# Side-chain changes in a minibinder against an Acidiferrobacter helix-turn-helix protein

The site on this target, a helix-turn-helix domain-containing protein from Acidiferrobacter, posed a mixed chemical problem. Aromatic and small aliphatic side chains lay among glutamates, glutamines and basic residues, so a binder had to cover nonpolar surface while accommodating polar groups that are costly to remove from water.

Target sequence: MNTETKLHDIKFFAEQFECSPRKIQLLVAAGEFPAPIRIGRLIRWREEDVAAWVQSRAEAAAAQAAGTQYRNAVTRSTRRGRPRNSDRGA

Starting binder, 88 residues: SREEKLRRVRAAVRLAERMSRALDASEETKRKYEAAIRAMKEARTKEEFERGLREFERVLAAHPPPSFDDHLLKFVLKMLKRYIEELQ

In silico complex, binder last:
Amino acid sequence: MNTETKLHDIKFFAEQFECSPRKIQLLVAAGEFPAPIRIGRLIRWREEDVAAWVQSRAEAAAAQAAGTQYRNAVTRSTRRGRPRNSDRGA
Amino acid sequence: SREEKLRRVRAAVRLAERMSRALDASEETKRKYEAAIRAMKEARTKEEFERGLREFERVLAAHPPPSFDDHLLKFVLKMLKRYIEELQ
Repeated sequence: MNTETKLHDIKFFAEQFECSPRKIQLLVAAGEFPAPIRIGRLIRWREEDVAAWVQSRAEAAAAQAAGTQYRNAVTRSTRRGRPRNSDRGA
Repeated sequence: SREEKLRRVRAAVRLAERMSRALDASEETKRKYEAAIRAMKEARTKEEFERGLREFERVLAAHPPPSFDDHLLKFVLKMLKRYIEELQ
């Protein structure tokens, strides 16, 4: 049996994320979702690319929290920018 | 092949592990995810994977993370379900 890269449409991923297709369209327009593969008028994604994006988003959140904790330890009285309100690692 | 399907399942388990470590959740909730993940990392049979997956699903249902993180975990959960179902 061949290992193959499966291509899926926006409806498949909306179902997997349990969100509306519109939510995914907005993420694409904002550059916050993997760029689709275009086959003529069809728009598809590799599941592997979407999974990698999910991992990157989780790792970016973890790195941002770690960076915030480091900045708080080093620059106690002067800070630029504000972390998201869920940051408690400082 | 079965070897390739197993590799895919194990990669998805590692993704679930990374997601659970990054969650905005209590340490108790994170330990529950860790236990489910450990069960799947040690699994060799489809049934063993399914038991760990059910535990992971139970924790997610009881302690859903806020906002879009809930949807990210649901994606990983459904990916695991599909990949484990395809194991022999």

All complexes were computer models, and every binding outcome was a prediction drawn from them rather than a measurement. The starting binder met the target through its helices 1 and 4. A script chose the changes, and each mutant was built from and compared with the best design so far, called the template. Residues below belong to the binder unless assigned to the target.

## K74->E

K74, in helix 4, lay against target E18 and formed a salt bridge with it. The change to glutamate was predicted to destabilize the complex greatly, and the starting design remained the template. The mutant could not be placed reliably on the target, probably because charge reversal turned an attractive pair into two repelling carboxylates.

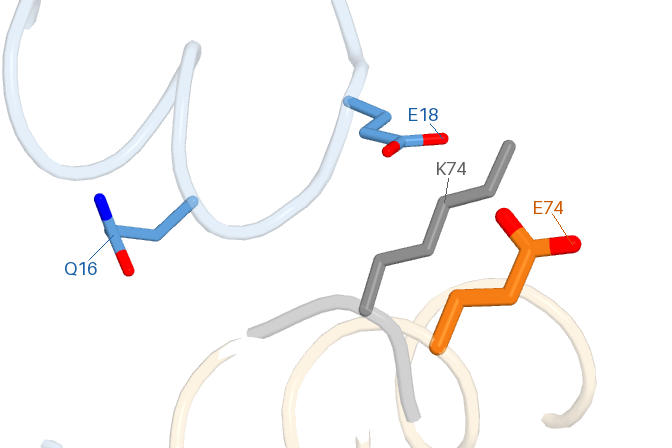
K74->E beside target Q16 and E18, with the old side chain in gray, the new one in orange and target residues in blue. The close-ups each come from a single predicted structure, whose polar contacts are dashed; a bond that most other predictions lack is treated as absent in the text.

## E4->L + H71->F + F75->L

E4, in helix 1, grazed target M1 and N2. In helix 4, H71 rested on target F17 and hydrogen-bonded to the backbone of target F17 and E18. F75 sat among target F13, Q16, F17, V50, A51 and V54, with a main-chain hydrogen bond to target Q16.

This mutant was predicted to bind far more weakly and was dropped. No dependable arrangement emerged. Phenylalanine cannot reproduce the hydrogen bonds of a histidine side chain, and leucine offers less surface than an aromatic ring, so either helix 4 change could have contributed.

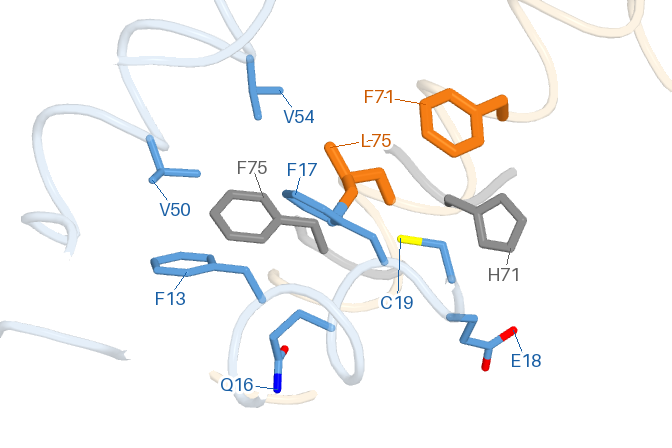
F75->L and H71->F with target F13, Q16, F17, E18, C19, V50 and V54.

## L15->N

L15, in helix 1, leaned on target Q55. With asparagine there, the binder was predicted to bind more weakly, so leucine was kept. N15 still touched target Q55 and added a backbone hydrogen bond to it. Elsewhere, M79 gained contact with target A51, while Y83 lost its hydrogen bond to target E47. The new polar interaction may not have repaid the cost of partly burying an amide.

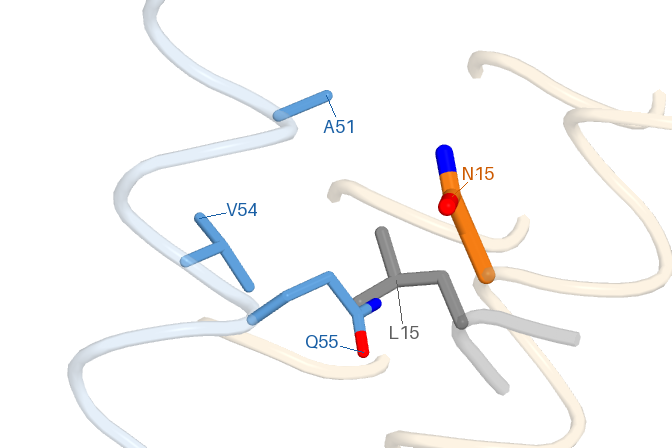
L15->N near target A51, V54 and Q55.

## E4->N + L15->G + L72->A

E4 lightly touched the target's first two residues, L15 contacted target Q55, and L72, in helix 4, nestled against target F17, W53, V54 and R57. Together the changes were predicted to destabilize the complex severely, and none was retained. The binder's position became uncertain. Glycine may have loosened helix 1, and two leucine side chains were lost at once, but the effect could not be assigned to any one change.

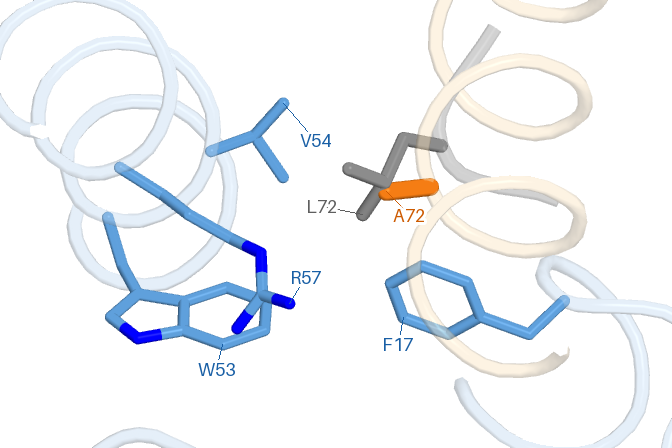
L72->A among target F17, W53, V54 and R57.

## D24->H + K74->M + F75->I

The loop residue D24 had no consistent partner on the target, whereas K74 paired with target E18 and F75 occupied the patch around target F13, F17 and V50. Much weaker binding was predicted, leaving the template unchanged. Modelling gave no trustworthy binding mode. Methionine cannot form the salt bridge, and branched isoleucine is a poor copy of a flat ring; either loss might have mattered.

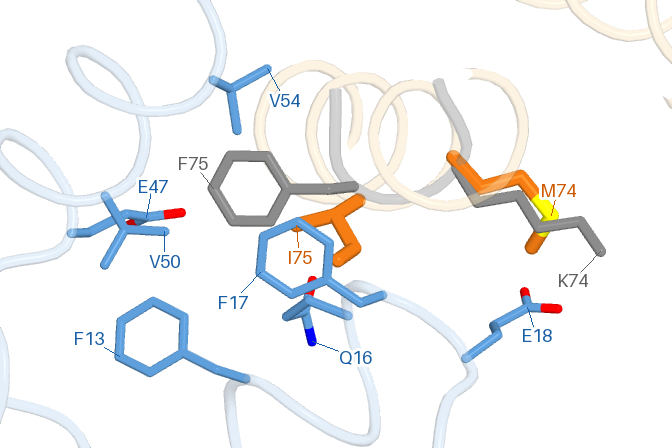
F75->I and K74->M laid onto the template's pose, with target F13, Q16, F17, E18, E47, V50 and V54.

## F75->R

Here F75 alone was replaced, at its seat between target F13 and F17 and target V50, A51 and V54. The arginine mutant was predicted to bind far more weakly and was set aside. It had no well-defined placement, plausibly because a charged guanidinium group would have had to shed water to enter largely nonpolar surroundings.

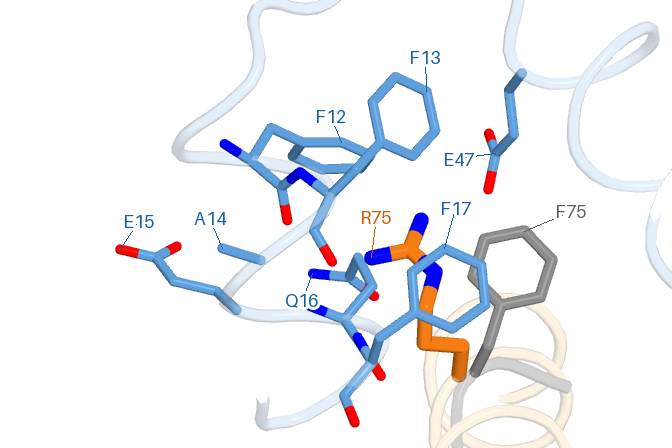
F75->R superimposed on the template's pose, with target F12 through F17 and target E47.

## M19->F + A22->P + H71->R

In helix 1, M19 touched target V54 and A58, and A22 also met target A58. H71 hydrogen-bonded to the target backbone at F17 and E18. The combination was predicted to destabilize the complex strongly and was not carried forward. Without a reliable model of the mutant complex, several causes remained possible: proline could have distorted helix 1, phenylalanine could have crowded the interface, and arginine could have missed the hydrogen-bond geometry of histidine.

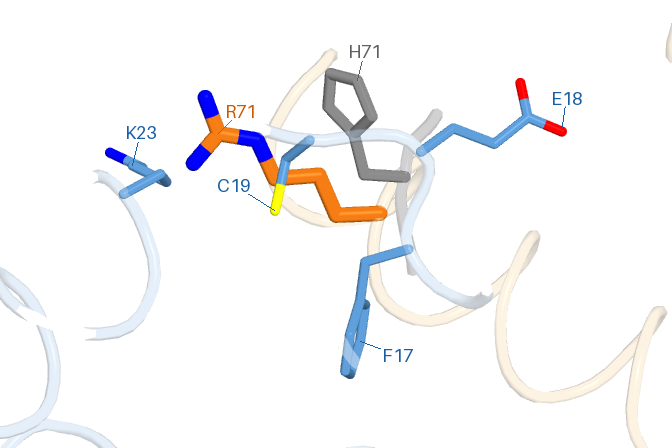
H71->R laid onto the template's pose, near target F17, E18, C19 and K23.

## E4->N + D24->E + K78->Y

E4 made only glancing contact with the target, and D24 made none that persisted. K78, in helix 4, lay along target Q16 and E18, forming a salt bridge with the latter and a hydrogen bond to the backbone of target E15. The mutant was predicted to bind more weakly, and the template stood.

Y78 instead contacted target F12, Q16 and E47 and hydrogen-bonded to that glutamate, while N4 and E24 had no steady partners. The binder shifted: L15 reached target A58 and M79 reached target A51, but R18 left target Q55, M19 left target V54, and F75 lost its main-chain bond to target Q16. Tyrosine may have drawn the binder into a less favorable position, although it was not tested alone.

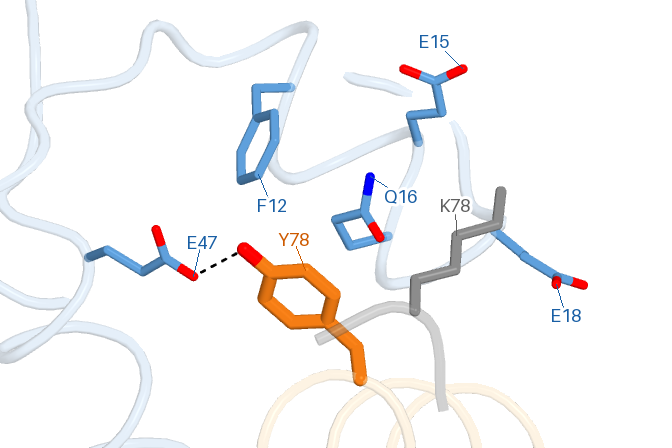
K78->Y with target F12, E15, Q16, E18 and E47.

## E4->Q

E4 brushed target M1 and N2 at the edge of the interface. Glutamine was predicted to leave the stability of the complex about the same, and the template kept glutamate. Q4 made only faint contact with target M1, suggesting that the charge at this peripheral position contributed little.

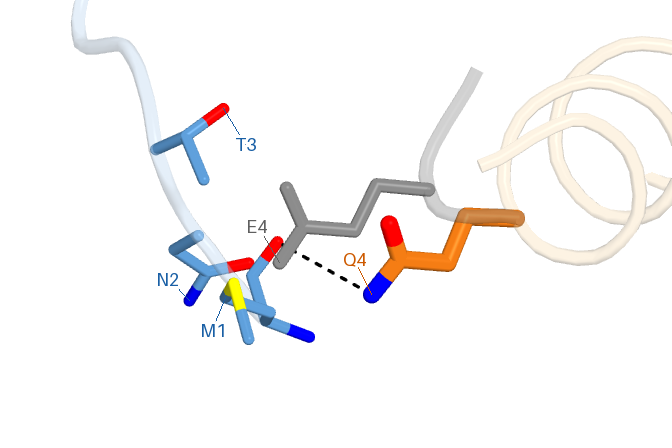
E4->Q beside target M1, N2 and T3.

## L15->V

L15, which rested on target Q55, was shortened to valine. Predicted binding was essentially unchanged, and the change was not adopted. V15 just reached target A51 and Q55, while contacts appeared between F68 and target C19, F75 and target E47, and M79 and target A51. Set beside the asparagine mutant, this result suggested that nonpolar character mattered more here than the exact shape of leucine.

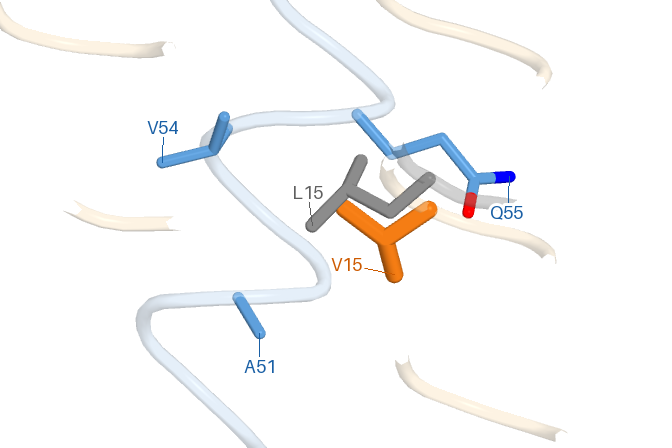
L15->V near target A51, V54 and Q55.

## F75->Q

Glutamine replaced the F75 ring that lay against target F13, F17, V50 and their neighbors. The change was predicted to destabilize the complex greatly, so phenylalanine stayed. No convincing docked structure resulted. Since neutral glutamine fared as arginine had, charge was unlikely to be the whole explanation, and the patch appeared to favor a large nonpolar ring.

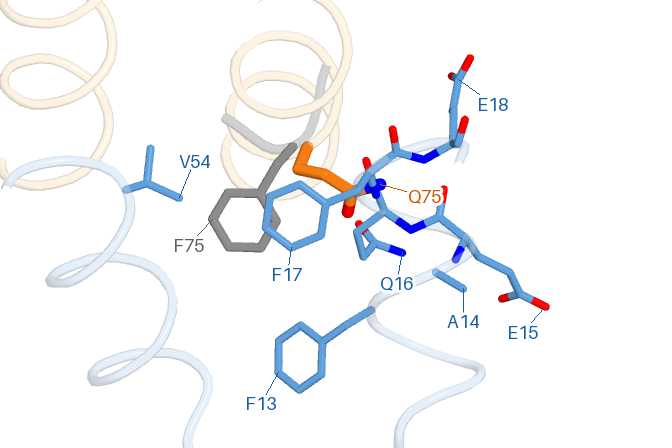
F75->Q overlaid on the template's pose, with target F13 through E18 and target V54.

## R18->Q + D24->G + K74->E

R18, in helix 1, lay against target Q55, D24 lacked a lasting contact, and K74 formed its salt bridge with target E18. The mutant was predicted to bind much more weakly and was discarded. Its orientation on the target was unresolved. K74->E had produced a similar result alone and was probably sufficient here, so little could be learned about the other two changes.

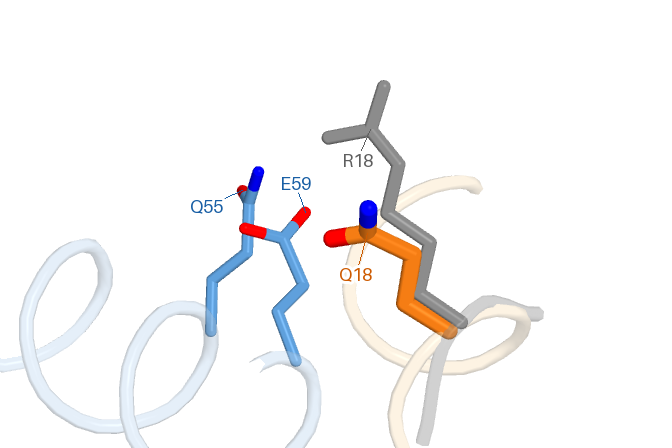
R18->Q laid onto the template's pose, beside target Q55 and E59.

## R10->K + A61->E + K78->D

Neither R10 in helix 1 nor A61 in helix 3 consistently touched the target, while K78 engaged target E15, Q16 and E18. A large destabilization of the complex was predicted, and the template was retained. The mutant found no reliable seat. The likeliest cause was aspartate at position 78, which would have removed a salt bridge and set a negative charge near target E15 and E18, though the changes were not separated.

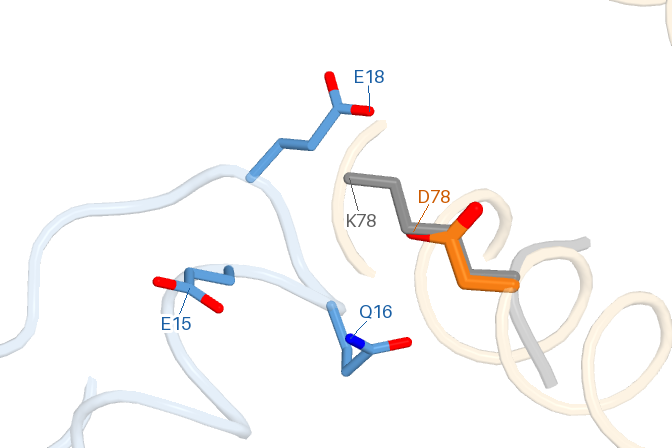
K78->D superimposed on the template's pose, with target E15, Q16 and E18.

## R18->A

The long side chain of R18, which contacted target Q55, was cut back to a methyl group. This mutant was predicted to bind more tightly and became the template. A18 only skimmed target A58, but L15 gained contact with target V54. Alanine favors helices, and removing a bulky, flexible neighbor may have let L15 settle onto nonpolar surface. The slight contact of A18 itself did little to explain the gain.

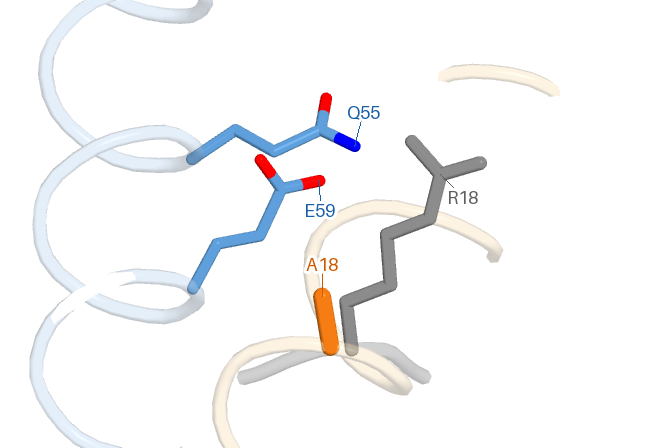
R18->A beside target Q55 and E59.

## L15->F + A22->I + Y83->W

In the template carrying A18, L15 contacted target A51, V54 and Q55, A22 met target A58, and Y83, in helix 4, hydrogen-bonded to target E47. Enlarging all three was predicted to destabilize the complex severely, and the changes were rejected. The models did not settle on a binding mode. Added bulk may have held helix 1 away from the target, and tryptophan also lacked the tyrosine hydroxyl.

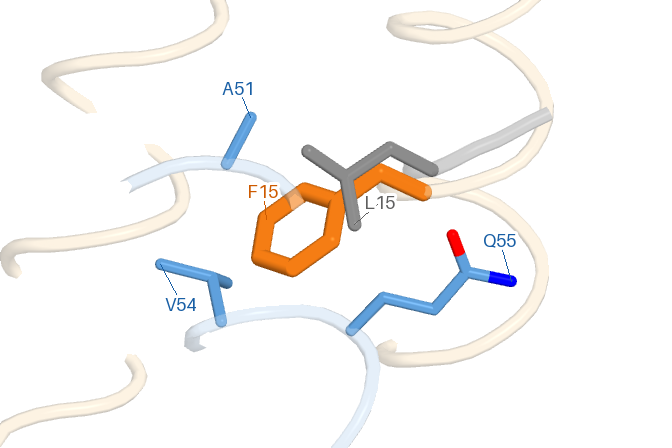
L15->F laid onto the template's pose, near target A51, V54 and Q55.

## A11->E + L72->A + M79->L

A11, in helix 1, had no regular target contact. In helix 4, L72 lay against target F17, W53, V54 and R57, and M79 touched target E47 and A51. The three changes were predicted to stabilize the complex, and they joined A18 in a new template.

E11 still had no steady partner, A72 only grazed target F17 and V54, and L79 rested on target E47. Nearby in helix 4, F68 gained contacts with target W53 and R57, and D69 formed a salt bridge with target R57, although K78 lost its hydrogen bond to the backbone of target E15. Shrinking residue 72 may have let F68 take over surface that leucine had covered. No single change could be credited, but L72->A, seen earlier alongside E4->N and L15->G, was evidently acceptable in this setting.

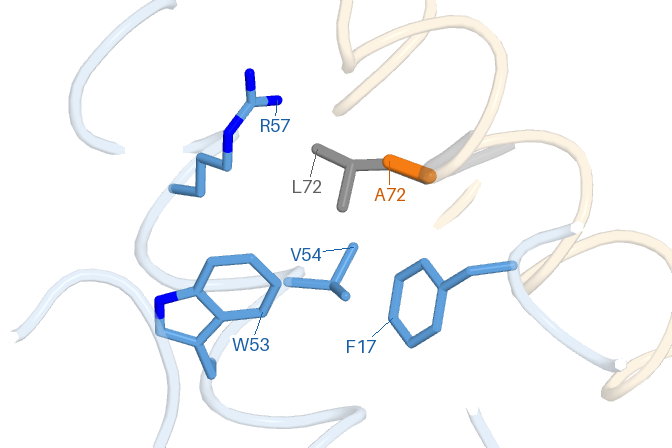
L72->A with target F17, W53, V54 and R57.

## D69->E

D69, now paired with target R57, was lengthened by one methylene group. The glutamate mutant was predicted to bind more weakly, so aspartate was kept. E69 held no stable contact with the target, and F68 lost its contact with target K23. Because the charge was conserved, the salt bridge probably depended on the reach and geometry of the shorter side chain.

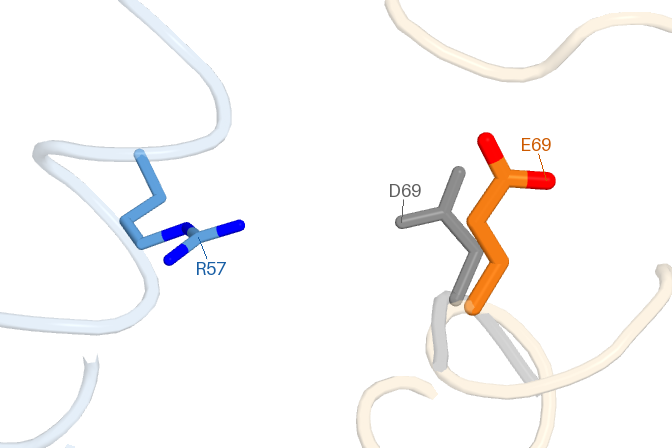
D69->E beside target R57.

## L79->F

L79 lay against target E47 in the template. Phenylalanine at this position was predicted to destabilize the complex greatly and was not retained. F79 scarcely reached target E47. A rigid ring may have fitted poorly where methionine and leucine had both been accommodated, but the small difference in contacts did not account for so large an effect.

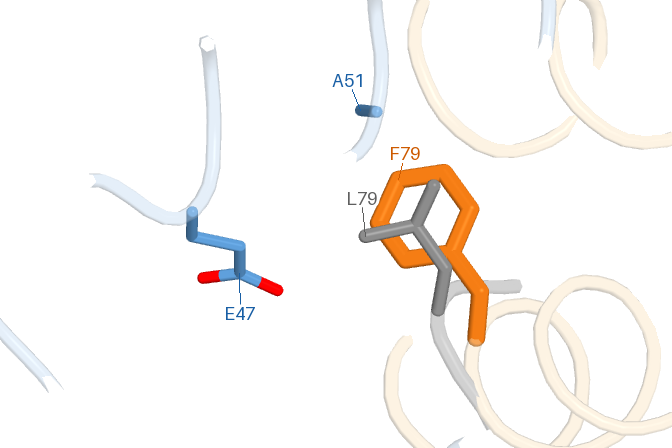
L79->F near target E47 and A51.

## R82->Q

R82, in helix 4, hydrogen-bonded to target Q16 and formed a salt bridge with target E47. With glutamine, the binder was predicted to bind far more weakly, and arginine stayed. The mutant could not be positioned with confidence. Shorter and uncharged, glutamine could not form the salt bridge and probably failed to link these two parts of the target.

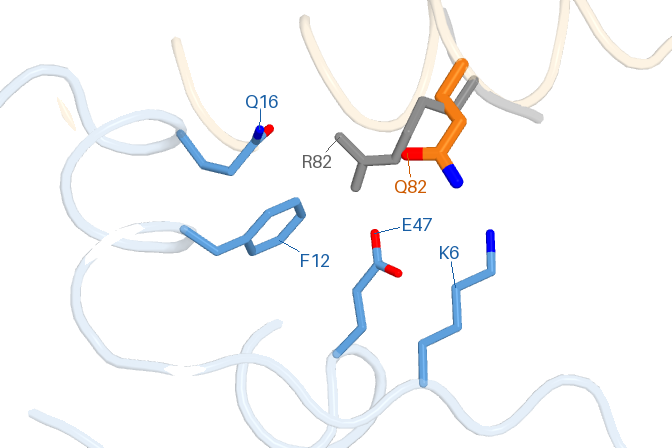
R82->Q with target K6, F12, Q16 and E47.

## The final design: A11->E + R18->A + L72->A + M79->L

The best design overall was: SREEKLRRVREAVRLAEAMSRALDASEETKRKYEAAIRAMKEARTKEEFERGLREFERVLAAHPPPSFDDHALKFVLKLLKRYIEELQ

It was predicted to bind far more tightly than the starting design, and its interface was modelled with confidence. Helix 4 supplied most of the contacts. Helix 1 added L15 and M19 against the target helix bearing V54, along with a hydrogen bond from R8 to target T3.

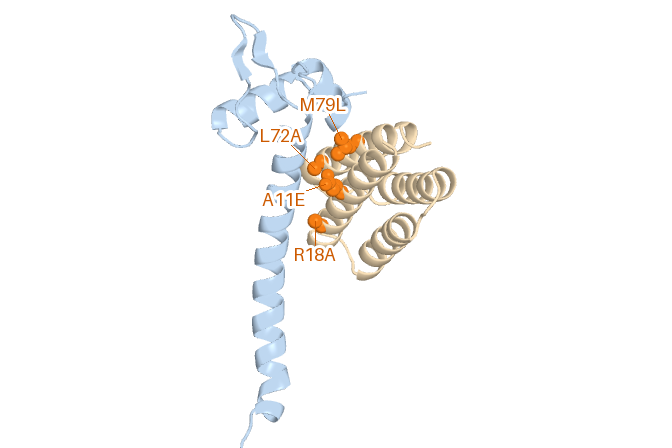
The whole final complex, with the target in pale blue, the binder in pale orange and side chains that differ from the start as orange spheres.

## What the predictions favored at this site

The predictions favored an aromatic center flanked by well-placed polar groups. Phenylalanine at position 75 filled the patch around target F13, F17, V50 and V54, while F68 spread over target F17, K23, L27, W53 and R57. Positive side chains were preferred opposite the target's glutamates, with K74 and K78 at target E18 and R82 at target E47, and the short acid D69 suited target R57. H71 hydrogen-bonded to the target backbone. Single changes supported the preferences at positions 69, 74, 75 and 82, whereas positions 71 and 78 were changed only in combinations and F68 was never varied.

Around this center, the models favored small or medium nonpolar side chains: leucine or valine at 15, alanine at 18, and alanine at 72 together with leucine at 79 and glutamate at the noncontacting position 11. They argued against polar or charged replacements for F75, acids facing target E18, glutamine at 82, a longer acid at 69, asparagine at 15 and phenylalanine at 79. On the weaker evidence of combined changes, they also discouraged glycine, proline or added bulk on the contact face of helix 1.